# Side-chain swaps in a nanobody against a bacterial guanylate cyclase domain-containing protein

The target is a bacterial guanylate cyclase domain-containing protein.

Target sequence: MTSMNEDIAKNIVFDKLLGENSIPVRLRTKSSFSMGEIKILYHALDFLIDFYQEKTEIPKKLALVFVDVYGAFSFREGMYDKKMLNELEDIGIELQDKATQLLS

Starting nanobody, numbered sequentially along the chain: EVQLVESGGGLVQPGRSLTLSCAASGFTSDIAMAGWYRQAPGKQRELVAAIVEKYTNYADSVKGRFTISRDNAKNSIYLQMNSLRPEDTALYYCAAVEEDDLDPDYWGQGTQVTVSS

The predicted pose of the binder on its target:
Amino acid sequence: MTSMNEDIAKNIVFDKLLGENSIPVRLRTKSSFSMGEIKILYHALDFLIDFYQEKTEIPKKLALVFVDVYGAFSFREGMYDKKMLNELEDIGIELQDKATQLLS
Amino acid sequence: EVQLVESGGGLVQPGRSLTLSCAASGFTSDIAMAGWYRQAPGKQRELVAAIVEKYTNYADSVKGRFTISRDNAKNSIYLQMNSLRPEDTALYYCAAVEEDDLDPDYWGQGTQVTVSS
Repeated sequence: MTSMNEDIAKNIVFDKLLGENSIPVRLRTKSSFSMGEIKILYHALDFLIDFYQEKTEIPKKLALVFVDVYGAFSFREGMYDKKMLNELEDIGIELQDKATQLLS
Repeated sequence: EVQLVESGGGLVQPGRSLTLSCAASGFTSDIAMAGWYRQAPGKQRELVAAIVEKYTNYADSVKGRFTISRDNAKNSIYLQMNSLRPEDTALYYCAAVEEDDLDPDYWGQGTQVTVSS
């Protein structure tokens, strides 16, 4: 039993990956984000993966979130230091893996 | 050692209010998610209210009457219960998840709320 439900999980995913204050937007404007936010996002996605595991339909807006999620965390050298670039790419890979699980 | 301790339960008349508190200790990071659950005799445990960041959600049966909140500075989660009904009689549990450790959930031992008709 957790305090997460479908509505909260979807809202977290939308907030973190779509919209004006999303992490992709903050990365493009050099604004900060925290690994705590990433962990909450992963938890919301894991909940949704389980929630939709036996279902044949998913909201289009939720699917839209993942259209370019890998690219949202990929940057040219010089935009961030090499360690940060690798960490951002690892986040993008993890999110794409969770998207694959959700849509499978 | 992580502990959640609920308090504020009791016996009240219908239409009255109670505030439940959940004191968290032993956490090494902020509480990521929190919720209040309840279990009435002979029924399955159900979610009452949940809070994750700025988002809240409520069971339909309590919407408009109950409010969840938290105070990260005090590591505390609250449930304000207004317009109480006999159907709200249950053992109320809090549950929380740490920001840095998202598995498993932590649970309190529960606090009894009895609304006499």

Every structure and outcome described here is computed rather than measured.

## Design 1: E99V, P104E and D105E

These swaps lie in the binder's CDR3 loop, where E99 rests on target G36, P104 has no stable partner, and D105 hydrogen-bonds to the backbone of target T2. They yield a binder predicted to grip more firmly than the starting one, and it becomes the running best.

V99 lies against target G36, K39 and I40, while E104 stays free and E105 only grazes target T2. Valine plausibly suits this largely nonpolar patch, though the gain belongs to the swaps together.

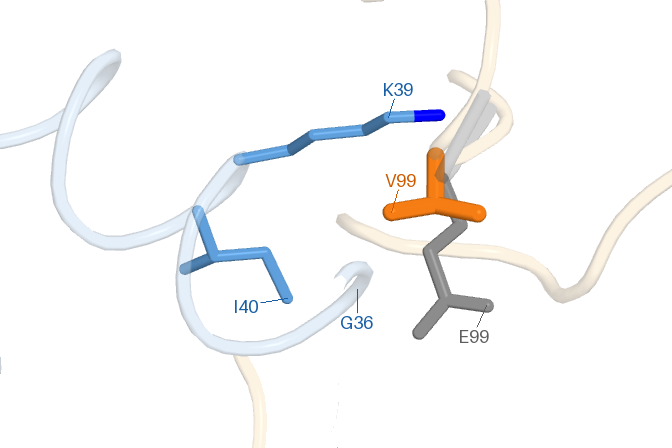
E99V beside target G36, K39 and I40, with the old side chain gray, the new one orange and target residues blue. These views use one predicted model apiece and draw its polar contacts as dashes; the text follows the consensus of the predictions, so the two can differ.

## Design 2: M33N

Binder M33, in CDR1, lies against target M1 and H43. The modeled complex suggests that M33N loosens binding versus the running best, so it is dropped. N33 merely brushes target S3, probably because asparagine lacks methionine's nonpolar reach.

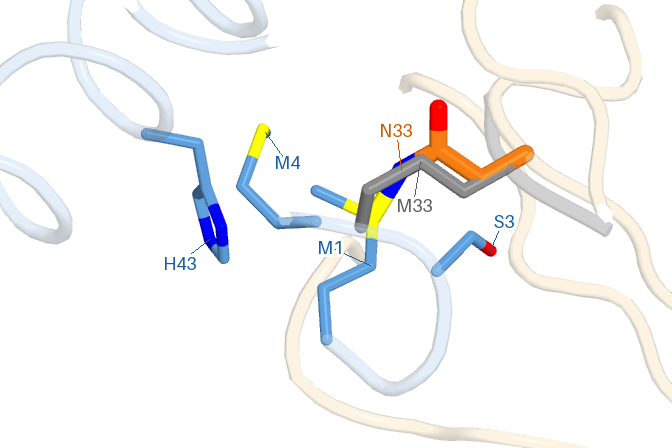
M33N with target M1, S3, M4 and H43.

## Design 3: V97I, V99E and E104P

In CDR3, V97 touches target M1, V99 covers target G36, K39 and I40, and E104 is free. What V97I, V99E and E104P do, basically, is reduce predicted binding, and the running best stands. I97 and P104 have no lasting contact, and E99 keeps only target G36. Lost nonpolar packing is a likely cause.

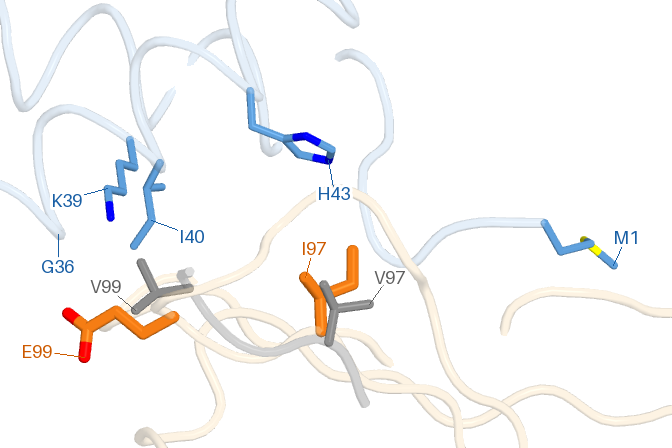
V99E and V97I with target M1, G36, K39, I40 and H43.

## Design 4: A32W

Binder A32, in CDR1, touches target I40. A32W yields a binder expected to grip about as firmly as the running best, and is not kept. W32 reaches target M4, I40 and H43, but binder M33 leaves target H43 and binder E53 leaves target I40, so gains and losses may cancel.

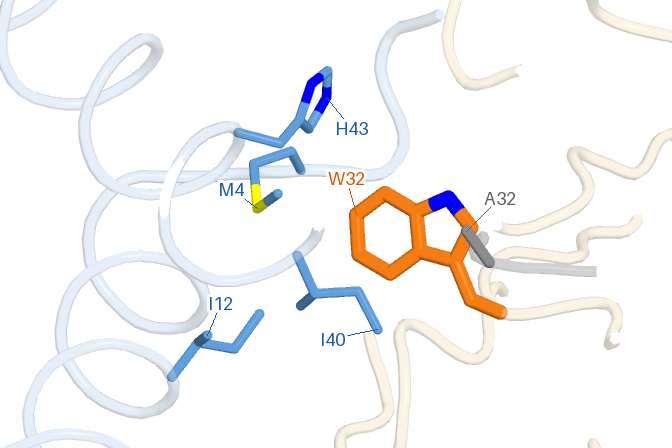
A32W with target M4, I12, I40 and H43.

## Design 5: Y55R and N57L

In CDR2, Y55 lies on target I8, N11 and I12, while N57 skims target N5 and I8. The model suggests that Y55R with N57L leaves binding essentially unchanged, and the running best stays.

The binder shifts on the target. R55 hydrogen-bonds to target N11 and forms a salt bridge with target D15, and L57 meets target I8. These gains may be offset by binder M33 losing target M1 and H43.

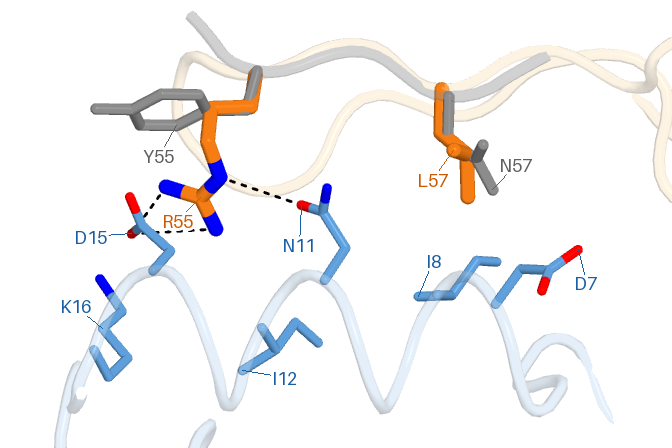
Y55R and N57L, with the old binder laid onto the new pose, beside target D7, I8, N11, I12, D15 and K16.

## Design 6: Y55F

This swap removes the hydroxyl from binder Y55, whose ring sits on target I8, N11 and I12. Its predicted effect is to boost binding, giving a new running best. F55 lies on target N11, I12 and D15. The contacts hardly explain the gain, although phenylalanine may avoid the cost of stripping water from a hydroxyl.

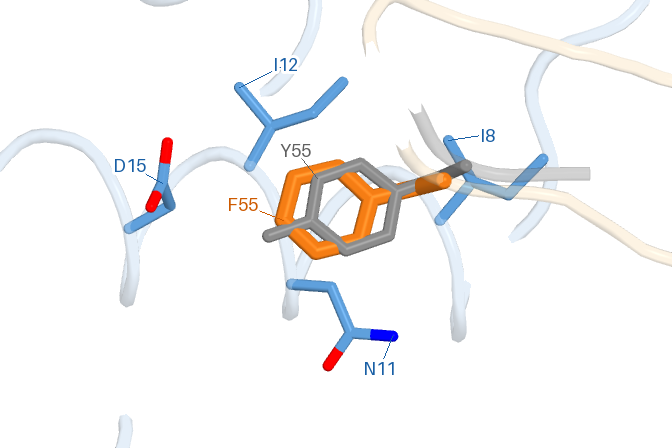
Y55F with target I8, N11, I12 and D15.

## Design 7: L102D

Binder L102, in CDR3, leans on target K39 and H43. L102D yields a binder predicted to grip less firmly than the running best, and is discarded. D102 keeps target H43 but sits near target D46, and binder V99 loses target I40. Charge repulsion and poorer packing probably both contribute.

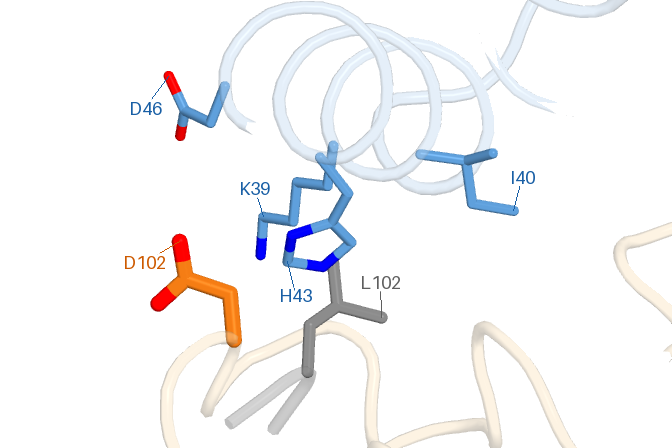
L102D with target K39, I40, H43 and D46.

## Design 8: A34T, F55Y and N57T

The backbone of binder A34, in CDR1, hydrogen-bonds to target S3. In CDR2, F55 covers target N11, I12 and D15, and N57 touches target I8. The modeled complex suggests that A34T, F55Y and N57T loosen binding, so the running best holds.

Y55 hydrogen-bonds to the backbone of target N11, and T57 to target N5, but T34 loses the bond to target S3. That loss or the restored hydroxyl could be responsible.

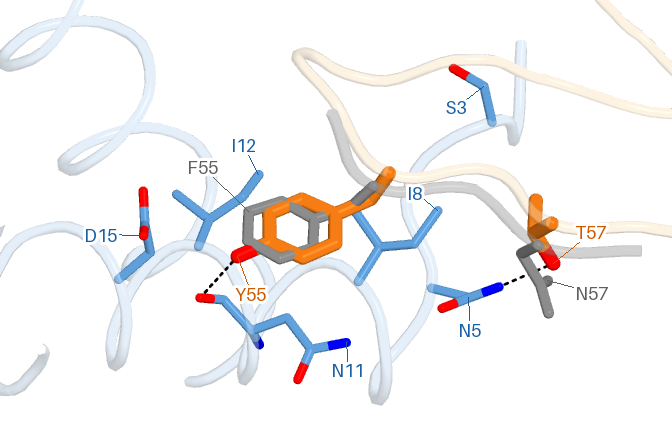
F55Y and N57T with target S3, N5, I8, N11, I12 and D15.

## Design 9: A32G and N57D

Binder A32 and N57 touch target I40 and I8, respectively. A32G and N57D basically leave predicted binding as it was, and the pair is not kept. G32 scarcely reaches target I40, while D57 retains target I8 and hydrogen-bonds to target N5, perhaps an even trade.

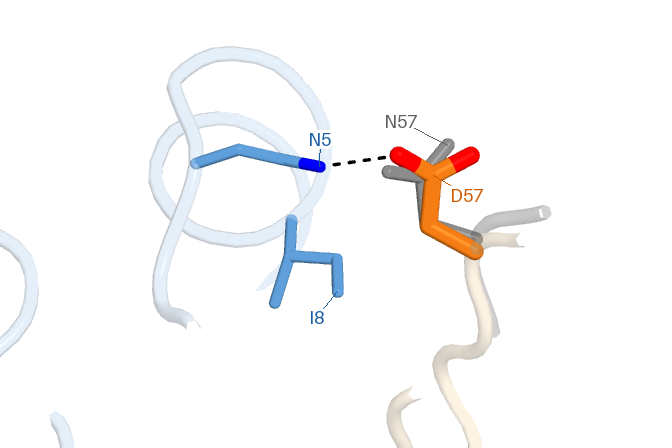
N57D with target N5 and I8.

## Design 10: M33Q and V99N

Binder M33 sits against target M4 and H43, and binder V99 against target G36 and I40. M33Q with V99N yields a binder predicted to grip far less firmly than the running best, and both are dropped.

Q33 hydrogen-bonds to target H43, N99 finds no stable partner, and binder A32 loses target I40. The polar bond apparently cannot replace the hydrophobic packing.

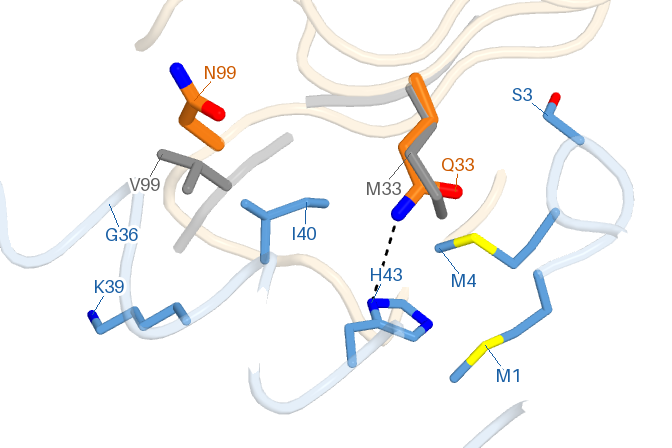
M33Q and V99N with target M1, S3, M4, G36, K39, I40 and H43.

## Design 11: A32L

This swap enlarges binder A32, which rests on target I40. The model suggests that it greatly loosens binding, and the running best stays. L32 still touches that isoleucine, but binder V99 loses target G36 and I40. Since tryptophan is tolerated here, leucine's branched shape, rather than size alone, may displace V99.

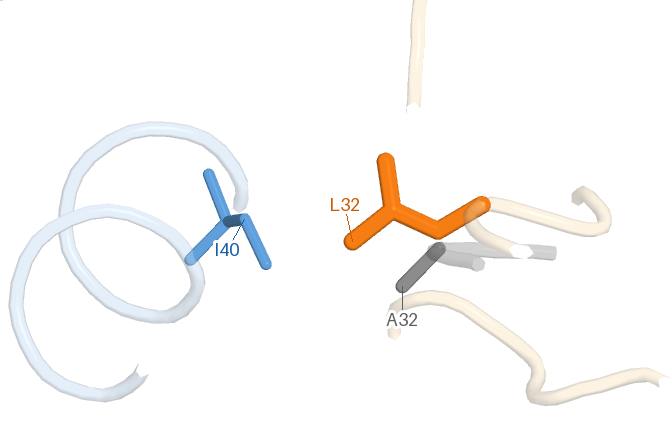
A32L with target I40.

## Design 12: N57D

Binder N57 contacts target I8. What N57D does alone is leave computed binding about where it was, so the running best is unchanged. D57 keeps that contact and hydrogen-bonds to target N5, a benefit that repulsion from nearby target D7 may cancel.

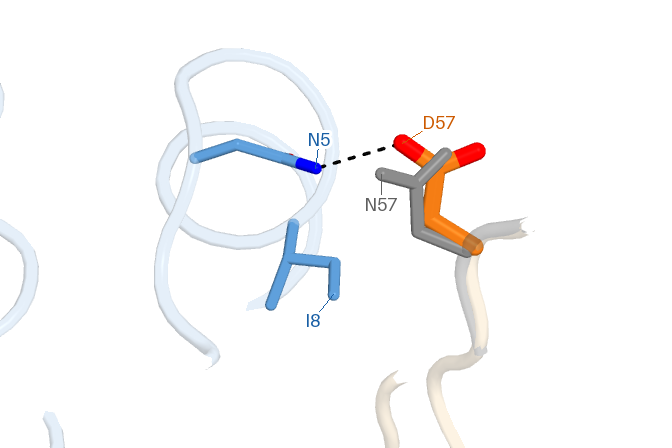
N57D beside target N5 and I8.

## Design 13: N57D and V97T

Binder N57 touches target I8, while V97 in CDR3 now has no consistent target contact. N57D with V97T yields a binder predicted to grip more firmly, and it becomes the running best.

D57 behaves as in design 12, T97 stays off the target, and binder framework residue Y37 gains a hydrogen bond to target S3. Because N57D alone is neutral, V97T appears to help indirectly, at least alongside D57.

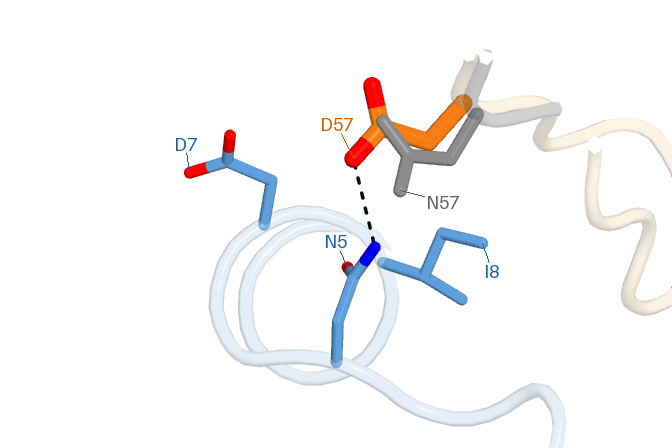
N57D with target N5, D7 and I8.

## Design 14: F55W and E105W

Binder F55 covers target N11, I12 and D15, and binder E105 grazes target M1, T2 and S3. The modeled complex suggests that F55W and E105W make no appreciable difference to binding, and neither is kept. W55 trades target I12 for I8, while W105 settles onto target M1, T2 and S3. The added contact brings no evident advantage.

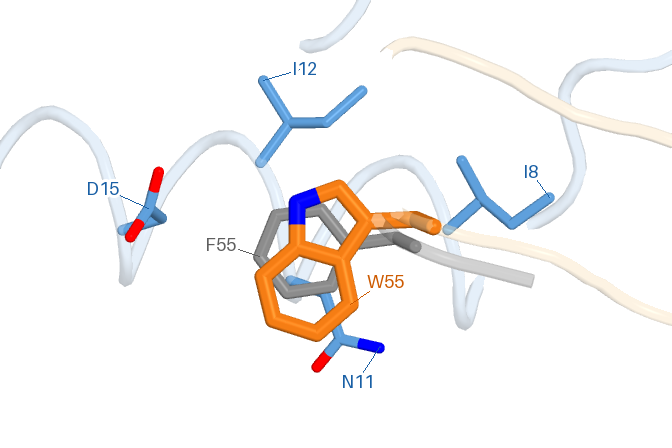
F55W with target I8, N11, I12 and D15.

## Design 15: V52I and F55Y

In CDR2, V52 touches target I8 and I12, and F55 touches target N11, I12 and D15. The predicted effect of V52I and F55Y is to reduce binding, leaving the running best in place.

I52 exchanges target I12 for M4, while Y55 adds target I8 and a hydrogen bond to target D15. The hydroxyl may again be costly, and isoleucine may fit less well.

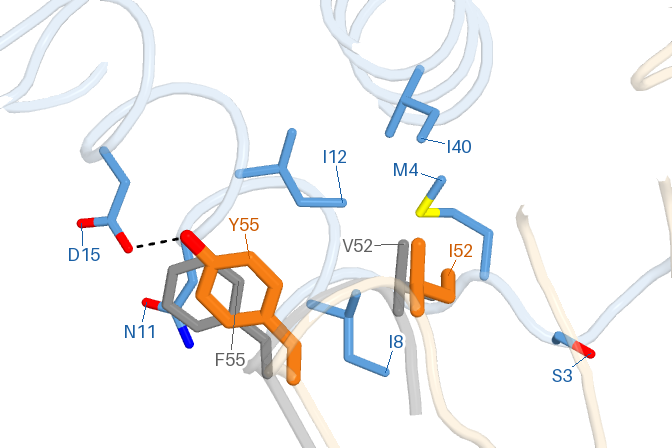
F55Y and V52I with target S3, M4, I8, N11, I12, D15 and I40.

## Design 16: F55Y and D57N

Binder F55 lies on target N11, I12 and D15, while binder D57 bonds to target N5 and touches I8 near D7. F55Y with D57N yields a binder expected to grip less firmly than the running best, and is set aside.

Y55 hydrogen-bonds to target D15 and N57 keeps the bond to target N5, but binder Y37 loses a bond to target S3. The result agrees with design 6 in favoring phenylalanine, though D57N may contribute.

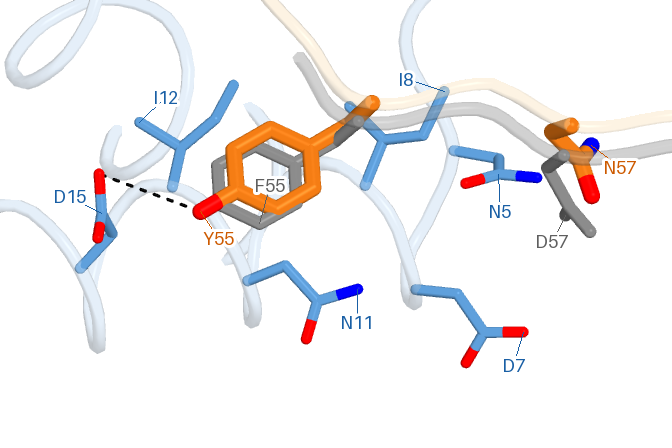
F55Y and D57N with target N5, D7, I8, N11, I12 and D15.

## The final design and what the target favors

Design 13 is the overall best, carrying Y55F, N57D, V97T, E99V, P104E and D105E. It is predicted to bind far better than the start, with moderate confidence in the modeled interface.

Final sequence: EVQLVESGGGLVQPGRSLTLSCAASGFTSDIAMAGWYRQAPGKQRELVAAIVEKFTDYADSVKGRFTISRDNAKNSIYLQMNSLRPEDTALYYCAATEVDDLDEEYWGQGTQVTVSS

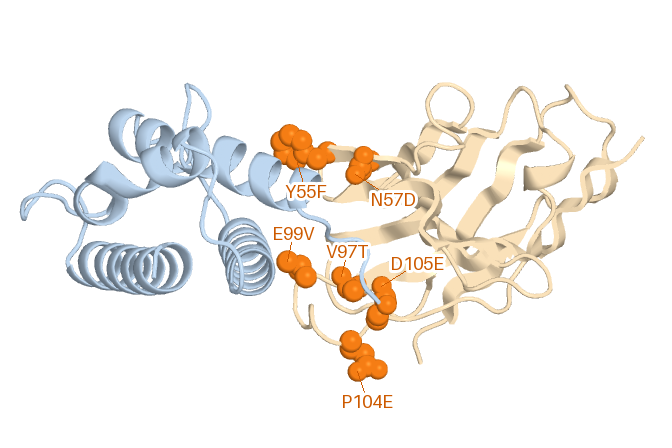
The final complex, with the target pale blue, the binder pale orange and side chains that differ from the start as orange spheres.

The predictions favor nonpolar side chains against the target's helices. Binder V52 and F55 cover the stretch from target I8 to D15, binder M33 spans target M4 and H43, and binder A32, V99 and L102 together cover target G36, K39, I40 and H43.

Polar contacts surround this core. Binder Y37 and the backbone of A34 and G35 hold the target's T2–S3 segment, while binder E53, K54 and D100 form salt bridges with target K16, D15 and K39, respectively, although no swap tests those bridges. Binder D57, which bonds to target N5, is favored when paired with T97.

The predictions argue against polar replacements at binder positions 33, 102 and probably 99, leucine at 32, and tyrosine in place of phenylalanine at 55. They favor preserving a close hydrophobic fit over adding bulk or hydrogen bonds at its expense.